# Designing a minibinder against HypA

A tyrosine on a loop stands out at one end of this binding site, which continues past a methionine and along a largely hydrophobic strand. The target is the hydrogenase maturation factor HypA from Desulfotomaculum sp., and the binder has 76 residues. All structures and binding effects here are model predictions, so experiments might show something different.

Target sequence: MHETALIAEVLKTVRQSALENNLPKVTKIKLAIGKLSMALPEALIFAFQVLKKGTICEEAELEIESKEIILQCLDCTQEFRSQDYNFSCPFCARSRIKIIQGRELHIISFEGEENELGSNCGSTLIKSQ

Starting binder: MKKRKRKYNLNYPLYEMKVSEITEEEARELLKAFIERLKKFGDVIPYRSPKGDGFIVIIIQKKTKRYFALLFTPAQ

Predicted starting complex, target first:
Amino acid sequence: MHETALIAEVLKTVRQSALENNLPKVTKIKLAIGKLSMALPEALIFAFQVLKKGTICEEAELEIESKEIILQCLDCTQEFRSQDYNFSCPFCARSRIKIIQGRELHIISFEGEENELGSNCGSTLIKSQ
Amino acid sequence: MKKRKRKYNLNYPLYEMKVSEITEEEARELLKAFIERLKKFGDVIPYRSPKGDGFIVIIIQKKTKRYFALLFTPAQ
Repeated sequence: MHETALIAEVLKTVRQSALENNLPKVTKIKLAIGKLSMALPEALIFAFQVLKKGTICEEAELEIESKEIILQCLDCTQEFRSQDYNFSCPFCARSRIKIIQGRELHIISFEGEENELGSNCGSTLIKSQ
Repeated sequence: MKKRKRKYNLNYPLYEMKVSEITEEEARELLKAFIERLKKFGDVIPYRSPKGDGFIVIIIQKKTKRYFALLFTPAQ
């Protein structure tokens, strides 16, 4: 299931970035998911619930910004939405199009919690107050 | 002790996407002759590339008999 592979890559990237920033716990991950990917939000959420277990993301929630398909006809310049993956312009019937939105597949951001010192947990604390 | 909340704005692309129009024969080869059994709008095919694992979205426009391949390649 390609949603599982997408989420595995998301988790790998977030965990590496969290480690580089000395962040011991991730609480939220936000994705932009374009509908041209055919990735289903429900399948992404399911994969996330399974794959986050036993990691610093275990208590994290996943937020998905789903991006609709928006195209621009290159012949008549009209912008239009595509709900059924139809690339034909509804105004002039031509199919020379530019993709304005719907190709997105990226991690927007993540959030987490750190201790007051904000350092790697492998060191002795200087002072605990 | 108080825990600090931190937000990291990555804007990290997981994939880059390119679109190509393909022939019916090319679509059949990619889908190993599964065109007639595909989902209403198309299907998703995993593949390996030198940059890592990617996937191809096949879009089927049955009324016009047009086919498109959207190639998603790892961004790094």

The starting binder pairs its N-terminal strands with the target's backbone between Leu105 and Glu114, while its later strands cover target Leu36 to Met38, Tyr85 and Phe87. Every change is made in the binder. Each mutant is built on and compared with the baseline, the best design so far.

## Mutant 1

What happens on changing tyrosine 8 to isoleucine and proline 13 to lysine?

Result: The pair is predicted to be neutral, and the baseline stays. Like the tyrosine, Ile8 rests against target Asn21, Leu23 and Phe110 and keeps the backbone hydrogen bond to Phe110, so an aromatic ring seems optional. Either residue at position 13 only grazes target Leu105 and His106.

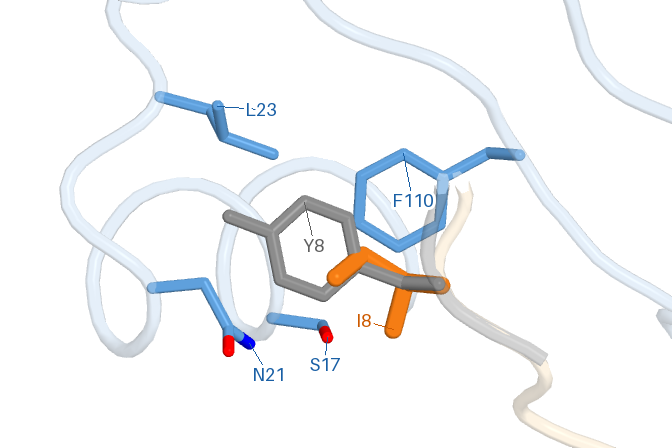
Tyrosine 8 to isoleucine near target Asn21, Leu23 and Phe110, with the old side chain gray, the new one orange and target residues blue. These views use one predicted model apiece and draw its polar contacts as dashes; the text counts only contacts that most of the models share.

## Mutant 2

How does the binder respond to tyrosine 8 to phenylalanine with methionine 17 to leucine?

Result: Predicted affinity decreases, and neither change is kept. The complex cannot be modelled reliably, so the new contacts are unknown. Since isoleucine is tolerated at position 8, the missing hydroxyl is an unlikely cause. Branched leucine may fit target Leu36 and Arg103 less well than flexible Met17, but that change is not tested alone.

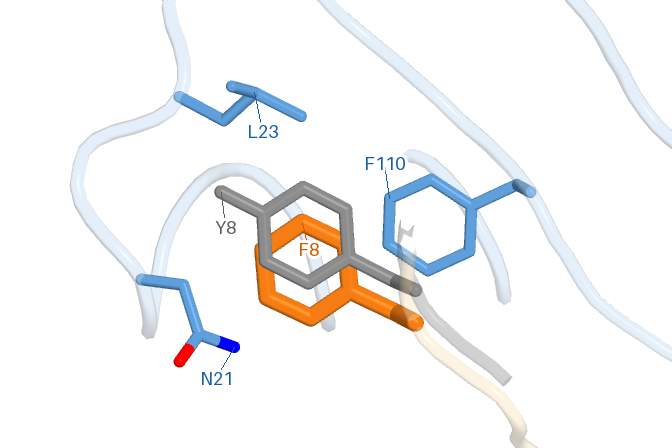
Tyrosine 8 to phenylalanine beside target Asn21, Leu23 and Phe110.

## Mutant 3

What follows from tyrosine 8 to isoleucine together with valine 19 to glutamate?

Result: This mutant is predicted to bind far more tightly and becomes the baseline. Val19 hardly reaches target Ile99, whereas Glu19 lies against it and forms a salt bridge with target Arg103. Ile8 retains the tyrosine's contacts. Because Ile8 also appears in neutral mutant 1, the new charge pair is the likelier source of the gain.

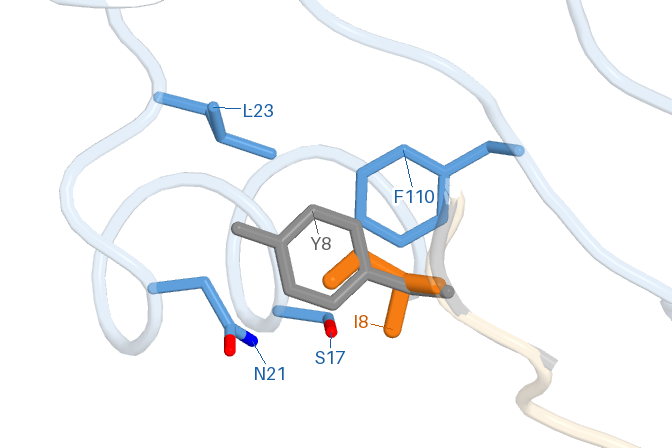
Tyrosine 8 to isoleucine among target Ser17, Asn21, Leu23 and Phe110.

## Mutant 4

What is the effect of isoleucine 45 to threonine and proline 50 to arginine?

Result: Predicted affinity increases, and both changes join the baseline. Neither position touches the target consistently, before or after, so direct contacts do not explain the gain. Elsewhere, binder Val44 shifts from target His2 to Tyr85 and Asn86, Leu14 reaches target Leu6, and Phe41 leaves target Asp84 and Tyr85. The binder's sheet may be settling differently.

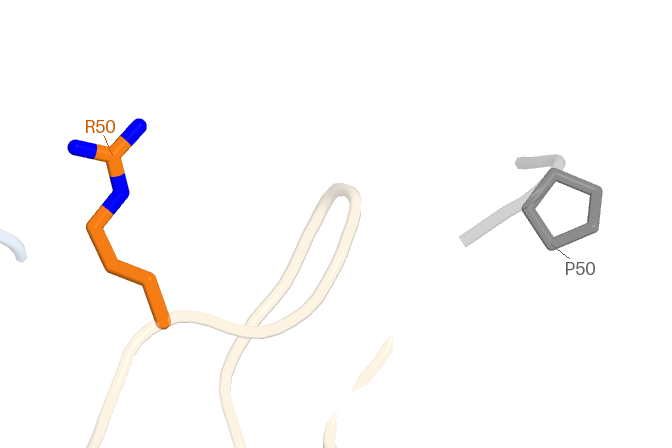
Proline 50 to arginine, with the old binder laid onto the new pose and no target residue close enough to draw.

## Mutant 5

How do lysine 5 to glutamine and leucine 10 to phenylalanine affect binding?

Result: The pair is predicted to be deleterious and is dropped. Gln5 forms hydrogen bonds to target Thr27 and Glu113, where the lysine made only glancing contact. Phe10 keeps the leucine's contacts with target Ile107, Ile108 and Phe110 and adds Thr13 and Ser17. These gains leave the outcome unexplained, though the ring may crowd the target helix.

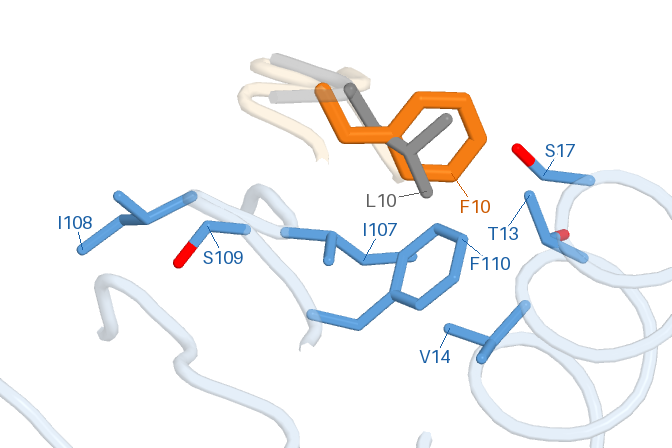
Leucine 10 to phenylalanine near target Thr13, Ser17, Ile107 and Phe110.

## Mutant 6

What does lysine 7 to tyrosine do in combination with leucine 70 to valine?

Result: Predicted affinity decreases sharply, leaving the baseline in place and no dependable model of the complex. Lys7 normally lies along target Ser109 and Glu111, where a positive charge is a natural match. Leu70 meets target Leu36 and Phe87, which a shorter valine might fail to reach. Either change could be responsible.

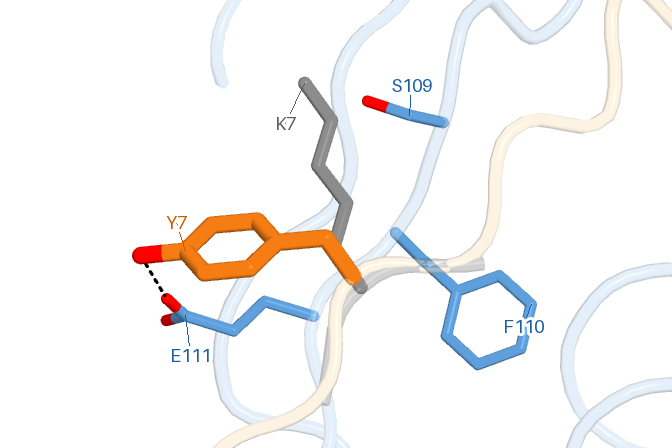
Lysine 7 to tyrosine beside target Ser109, Phe110 and Glu111.

## Mutant 7

What comes of glutamate 19 to proline and arginine 48 to lysine?

Result: The mutant is predicted to bind much more weakly and is set aside. Pro19 still touches target Ile99 but cannot form the salt bridge with Arg103. Lys48 keeps a hydrogen bond to the target's Ser37 backbone, yet loses the arginine's bond to the Met38 backbone and its salt bridge with Glu3. Arginine's broad guanidinium group can serve several partners at once, which lysine does less readily. Both losses may contribute.

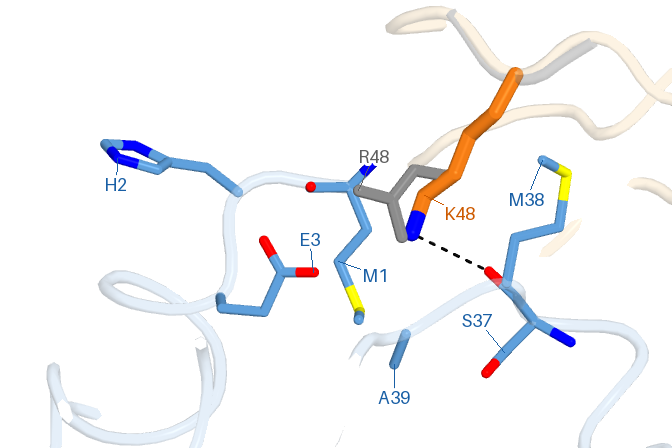
Arginine 48 to lysine near target Glu3, Ser37 and Met38.

## Mutant 8

How does the design fare with glutamate 19 to aspartate and proline 46 to valine?

Result: These changes are predicted to be beneficial, giving a new baseline. Asp19 preserves the contact with target Ile99 and the salt bridge with Arg103, and Val46 meets target Met38 and Tyr85 as the proline did. Binder Glu36 gains a hydrogen bond to the target's Met1 backbone, while binder Met17 leaves target Leu36. Valine suits a strand better than proline and may steady the sheet, although the changed residues' contacts show no clear cause.

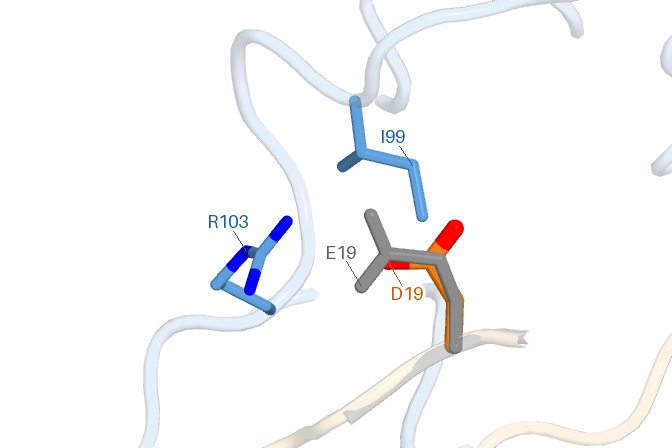
Glutamate 19 to aspartate beside target Ile99 and Arg103.

## Mutant 9

What happens with arginine 6 to lysine and aspartate 19 to glutamate?

Result: Predicted affinity is essentially unchanged, so the baseline stands. Lys6 loses the hydrogen bond to the target's Asn21 backbone but still lies against Leu23 and Glu114 and pairs with Gly112. Glu19 keeps the salt bridge with target Arg103. Either acid seems to serve, which hints that Val46 matters more than Asp19 in mutant 8.

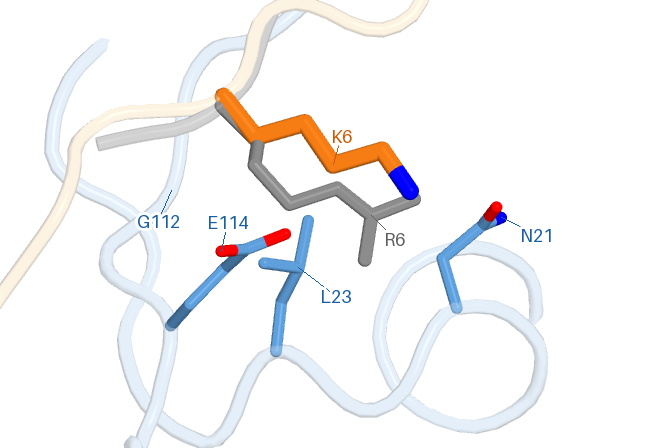
Arginine 6 to lysine among target Asn21, Leu23, Gly112 and Glu114.

## Mutant 10

What is the outcome of arginine 4 to asparagine plus arginine 37 to tryptophan?

Result: The pair is predicted to be strongly deleterious and is discarded, with the binder's placement left uncertain. In the baseline, Arg4 forms a salt bridge with target Glu114. Arg37 forms one with target Glu3, bonds to the Met38 backbone and touches Leu40. Neither replacement is charged, so lost charge pairing is a plausible cause.

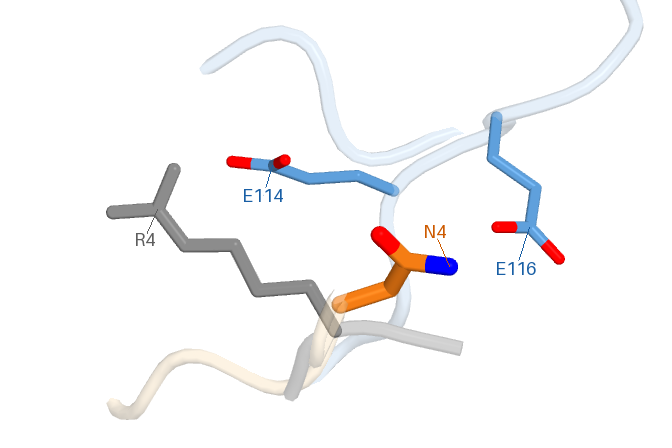
Arginine 4 to asparagine near target Glu114 and Glu116.

## Mutant 11

How does binding respond to arginine 6 to asparagine and arginine 37 to methionine?

Result: Predicted affinity falls steeply, no trustworthy pose emerges, and the baseline is retained. Asparagine may be too short to lie along target Leu23 and Glu114 as arginine and lysine do. Met37 offers length, but no charge for target Glu3 and no side-chain donor for the Met38 backbone.

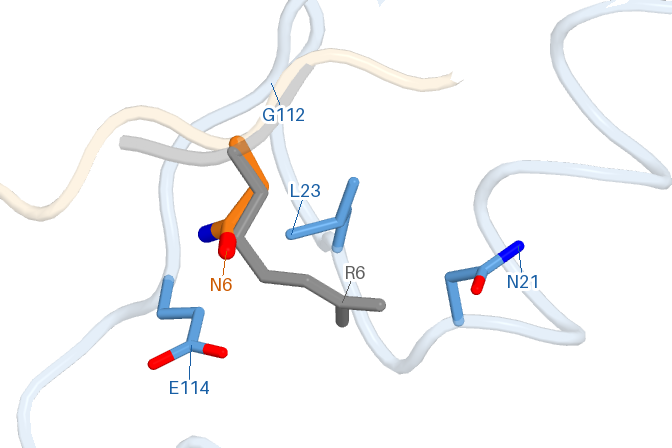
Arginine 6 to asparagine beside target Asn21, Leu23, Gly112 and Glu114.

## Mutant 12

What follows from glutamine 61 to methionine and arginine 66 to methionine?

Result: Much weaker binding is predicted, and the mutant, whose pose is unresolved, is dropped. The amide of Gln61 normally bonds to target Ser88 and the Phe87 backbone, which methionine cannot reproduce. Arg66 only skims target Arg94 and Ser95. Position 61 therefore looks the likelier cause, though the two are not separated.

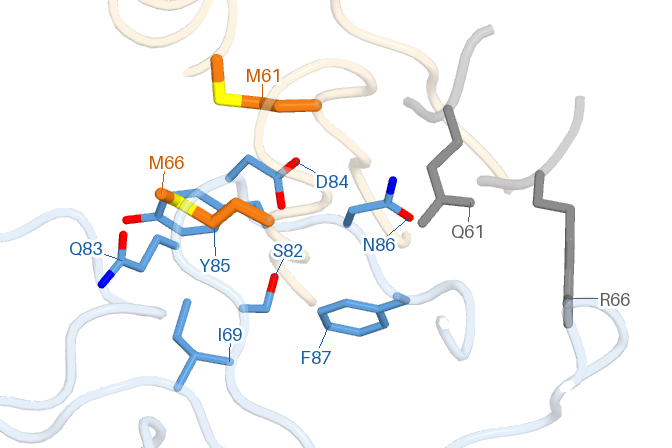
Glutamine 61 and arginine 66 to methionine, with the mutant laid onto the earlier pose near target Asp84, Tyr85, Asn86 and Phe87.

## Mutant 13

What do proline 13 to lysine and lysine 39 to glutamate do together?

Result: The combination is predicted to be neutral and is not adopted. Position 13 again stays at the margin of target Leu105 and His106. Glu39 touches target Met38 just as the lysine does, suggesting that this contact depends on the side chain's carbon stem more than its charge.

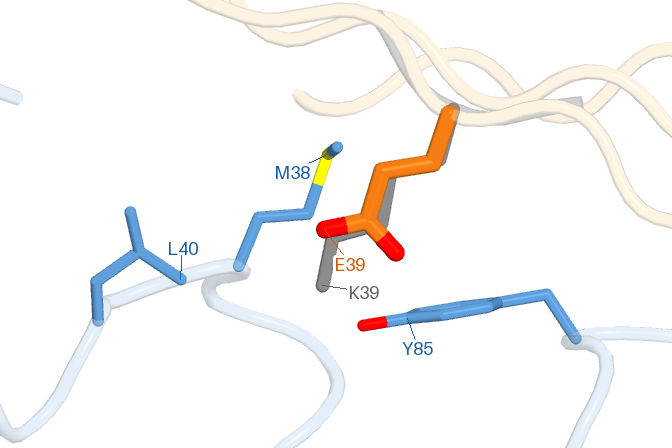
Lysine 39 to glutamate near target Met38, Leu40 and Tyr85.

## Mutant 14

What is the effect of leucine 10 to methionine with phenylalanine 55 to isoleucine?

Result: Predicted affinity decreases greatly, and the baseline remains. The model cannot place this mutant with confidence. Leu10 normally nestles against target Ile107 and Phe110, and Phe55 spans target Met1, Ser37 and Leu105. Both replacements are hydrophobic, so shape and size may matter at one or both sites.

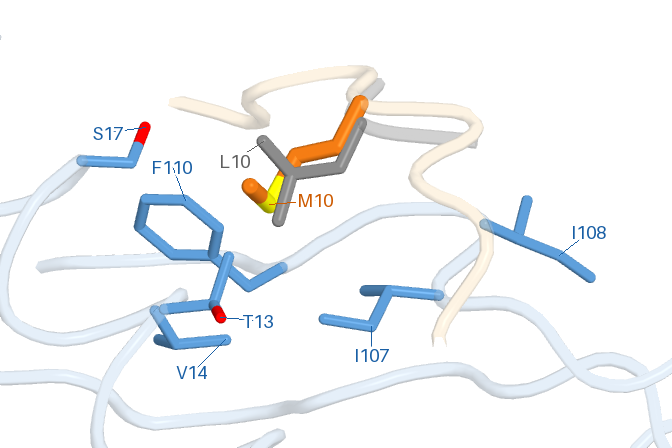
Leucine 10 to methionine among target Thr13, Val14, Ile107 and Phe110.

## Mutant 15

How does the binder fare with arginine 37 to glutamine and phenylalanine 55 to methionine?

Result: It is predicted to bind far more weakly, has no reliable pose, and is not kept. Glutamine can donate hydrogen bonds but cannot form a salt bridge with target Glu3. Methionine lacks the flat ring that covers target Ser37 and Leu105. Both positions recur in large predicted losses, though always alongside another change.

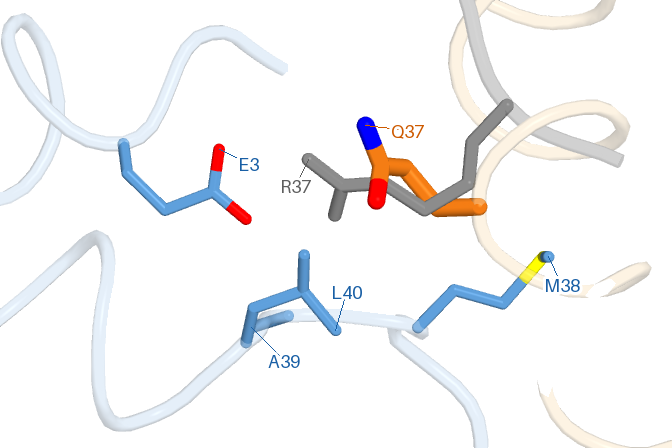
Arginine 37 to glutamine, with the mutant laid onto the earlier pose beside target Glu3, Met38, Ala39 and Leu40.

## Mutant 16

What comes of lysine 39 to methionine and isoleucine 59 to tyrosine?

Result: The changes are predicted to be highly deleterious, and neither is carried forward. Position 39 loses target Met38, position 59 loses target Tyr85 and Phe87, and binder Tyr15 loses its backbone bond to target Leu105. Since position 39 tolerates glutamate, a bulky Tyr59 displacing the binder is the more plausible explanation.

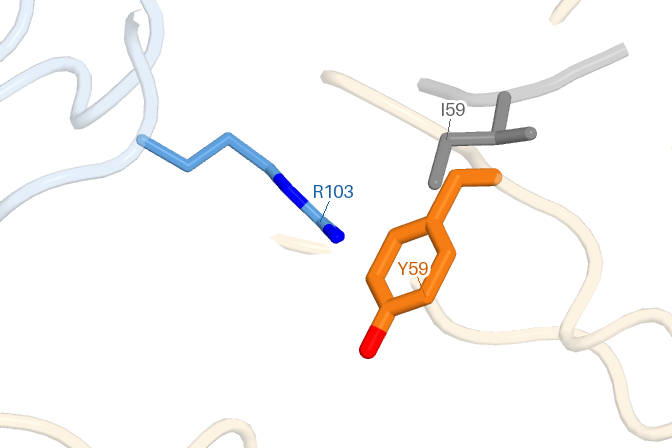
Isoleucine 59 to tyrosine, with the old binder laid onto the new pose and target Arg103 drawn.

## Mutant 17

What happens on changing lysine 39 to arginine and arginine 50 to phenylalanine?

Result: Predicted affinity holds about level, and so the baseline stays. Arg39 maintains the contact with target Met38. Phe50 reaches target His2, where the arginine had no lasting partner, but the added contact brings no evident net benefit.

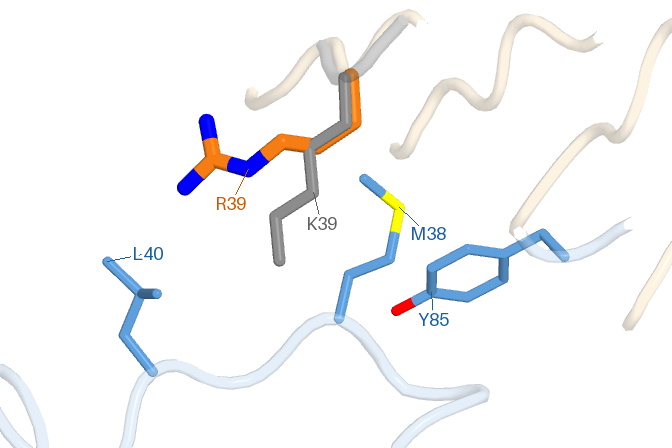
Lysine 39 to arginine near target Met38, Leu40 and Tyr85.

## Mutant 18

How do lysine 2 to histidine and valine 46 to tryptophan affect the design?

Result: The mutant is predicted to bind more weakly and is set aside. Position 2 remains on the fringe of target Glu116. Trp46 keeps target Met38 and Tyr85, adds Leu36 and bonds to the Tyr85 backbone. However, binder Gln61 loses its bond to target Ser88 and Leu70 loses target Phe87, so the large ring may be pushing that loop away.

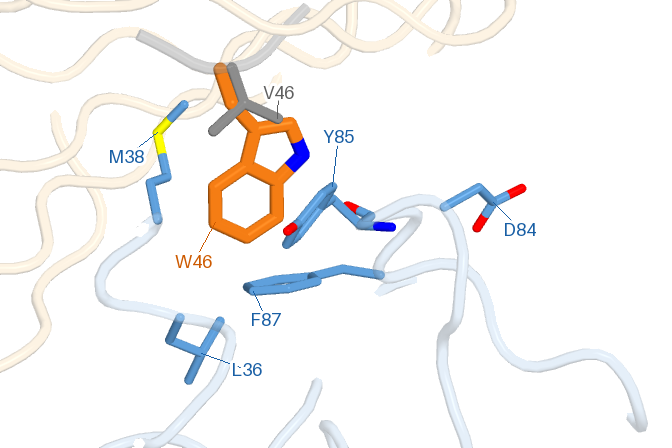
Valine 46 to tryptophan among target Leu36, Met38, Tyr85 and Phe87.

## Mutant 19

What is the outcome of leucine 10 to glutamate with phenylalanine 72 to methionine?

Result: Predicted affinity decreases sharply, and the baseline is kept. Glu10 gains a hydrogen bond to target Ser17 but puts a charge against hydrophobic Ile107 and Phe110, which is probably costly. Met72 loses the ring's contacts with target Leu36, Ser37 and Leu105. Binder Leu14 and Tyr15 also leave target Leu6.

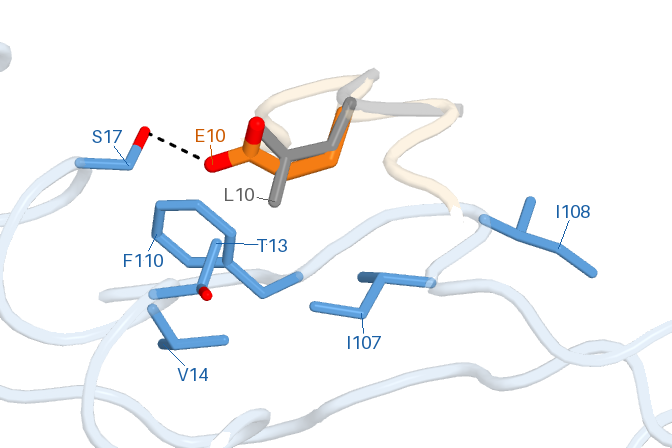
Leucine 10 to glutamate beside target Thr13, Ser17, Ile107 and Phe110.

## The final design

The best design is mutant 8, which has a confidently modelled interface and is predicted to bind far more tightly than the start. It carries tyrosine 8 to isoleucine, valine 19 to aspartate, isoleucine 45 to threonine, proline 46 to valine and proline 50 to arginine.

Final binder: MKKRKRKINLNYPLYEMKDSEITEEEARELLKAFIERLKKFGDVTVYRSRKGDGFIVIIIQKKTKRYFALLFTPAQ

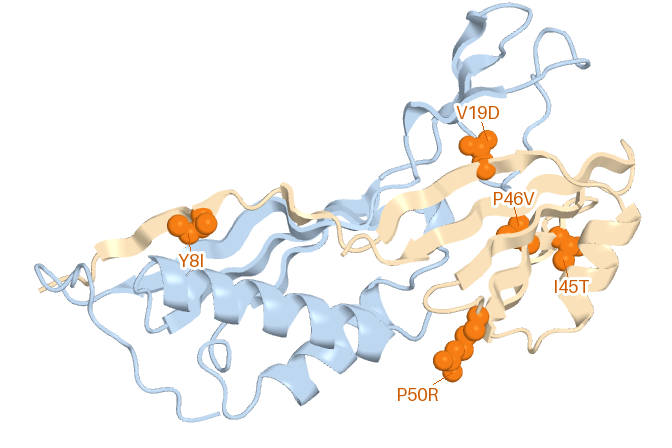
The final complex, with the target pale blue, the binder pale orange and side chains that differ from the start as orange spheres.

## What HypA wants from a binder

Because the changes come in pairs, preferences at single positions are inferences. The predictions favor backbone pairing between binder residues 4 to 15 and the target strand from Leu105 to Glu114. Along it, isoleucine or tyrosine suits position 8 and leucine suits position 10, both facing target Phe110, while position 6 takes arginine or lysine.

They also favor matched charges: aspartate or glutamate at 19 for target Arg103, arginines at 37 and 48 for target Glu3, and arginine at 4 for target Glu114. Phenylalanines at 55 and 72 cover target Ser37 and Leu105. Near target Tyr85 and Phe87, the preference is for moderately sized Val46, Ile59 and Leu70, with Gln61 supplying hydrogen bonds.

Positions 13, 39 and 50 accept some variety. The predictions argue against removing the salt bridges, replacing Leu10 or the two phenylalanines, and putting large rings at 46 or 59, even when a change adds contacts of its own.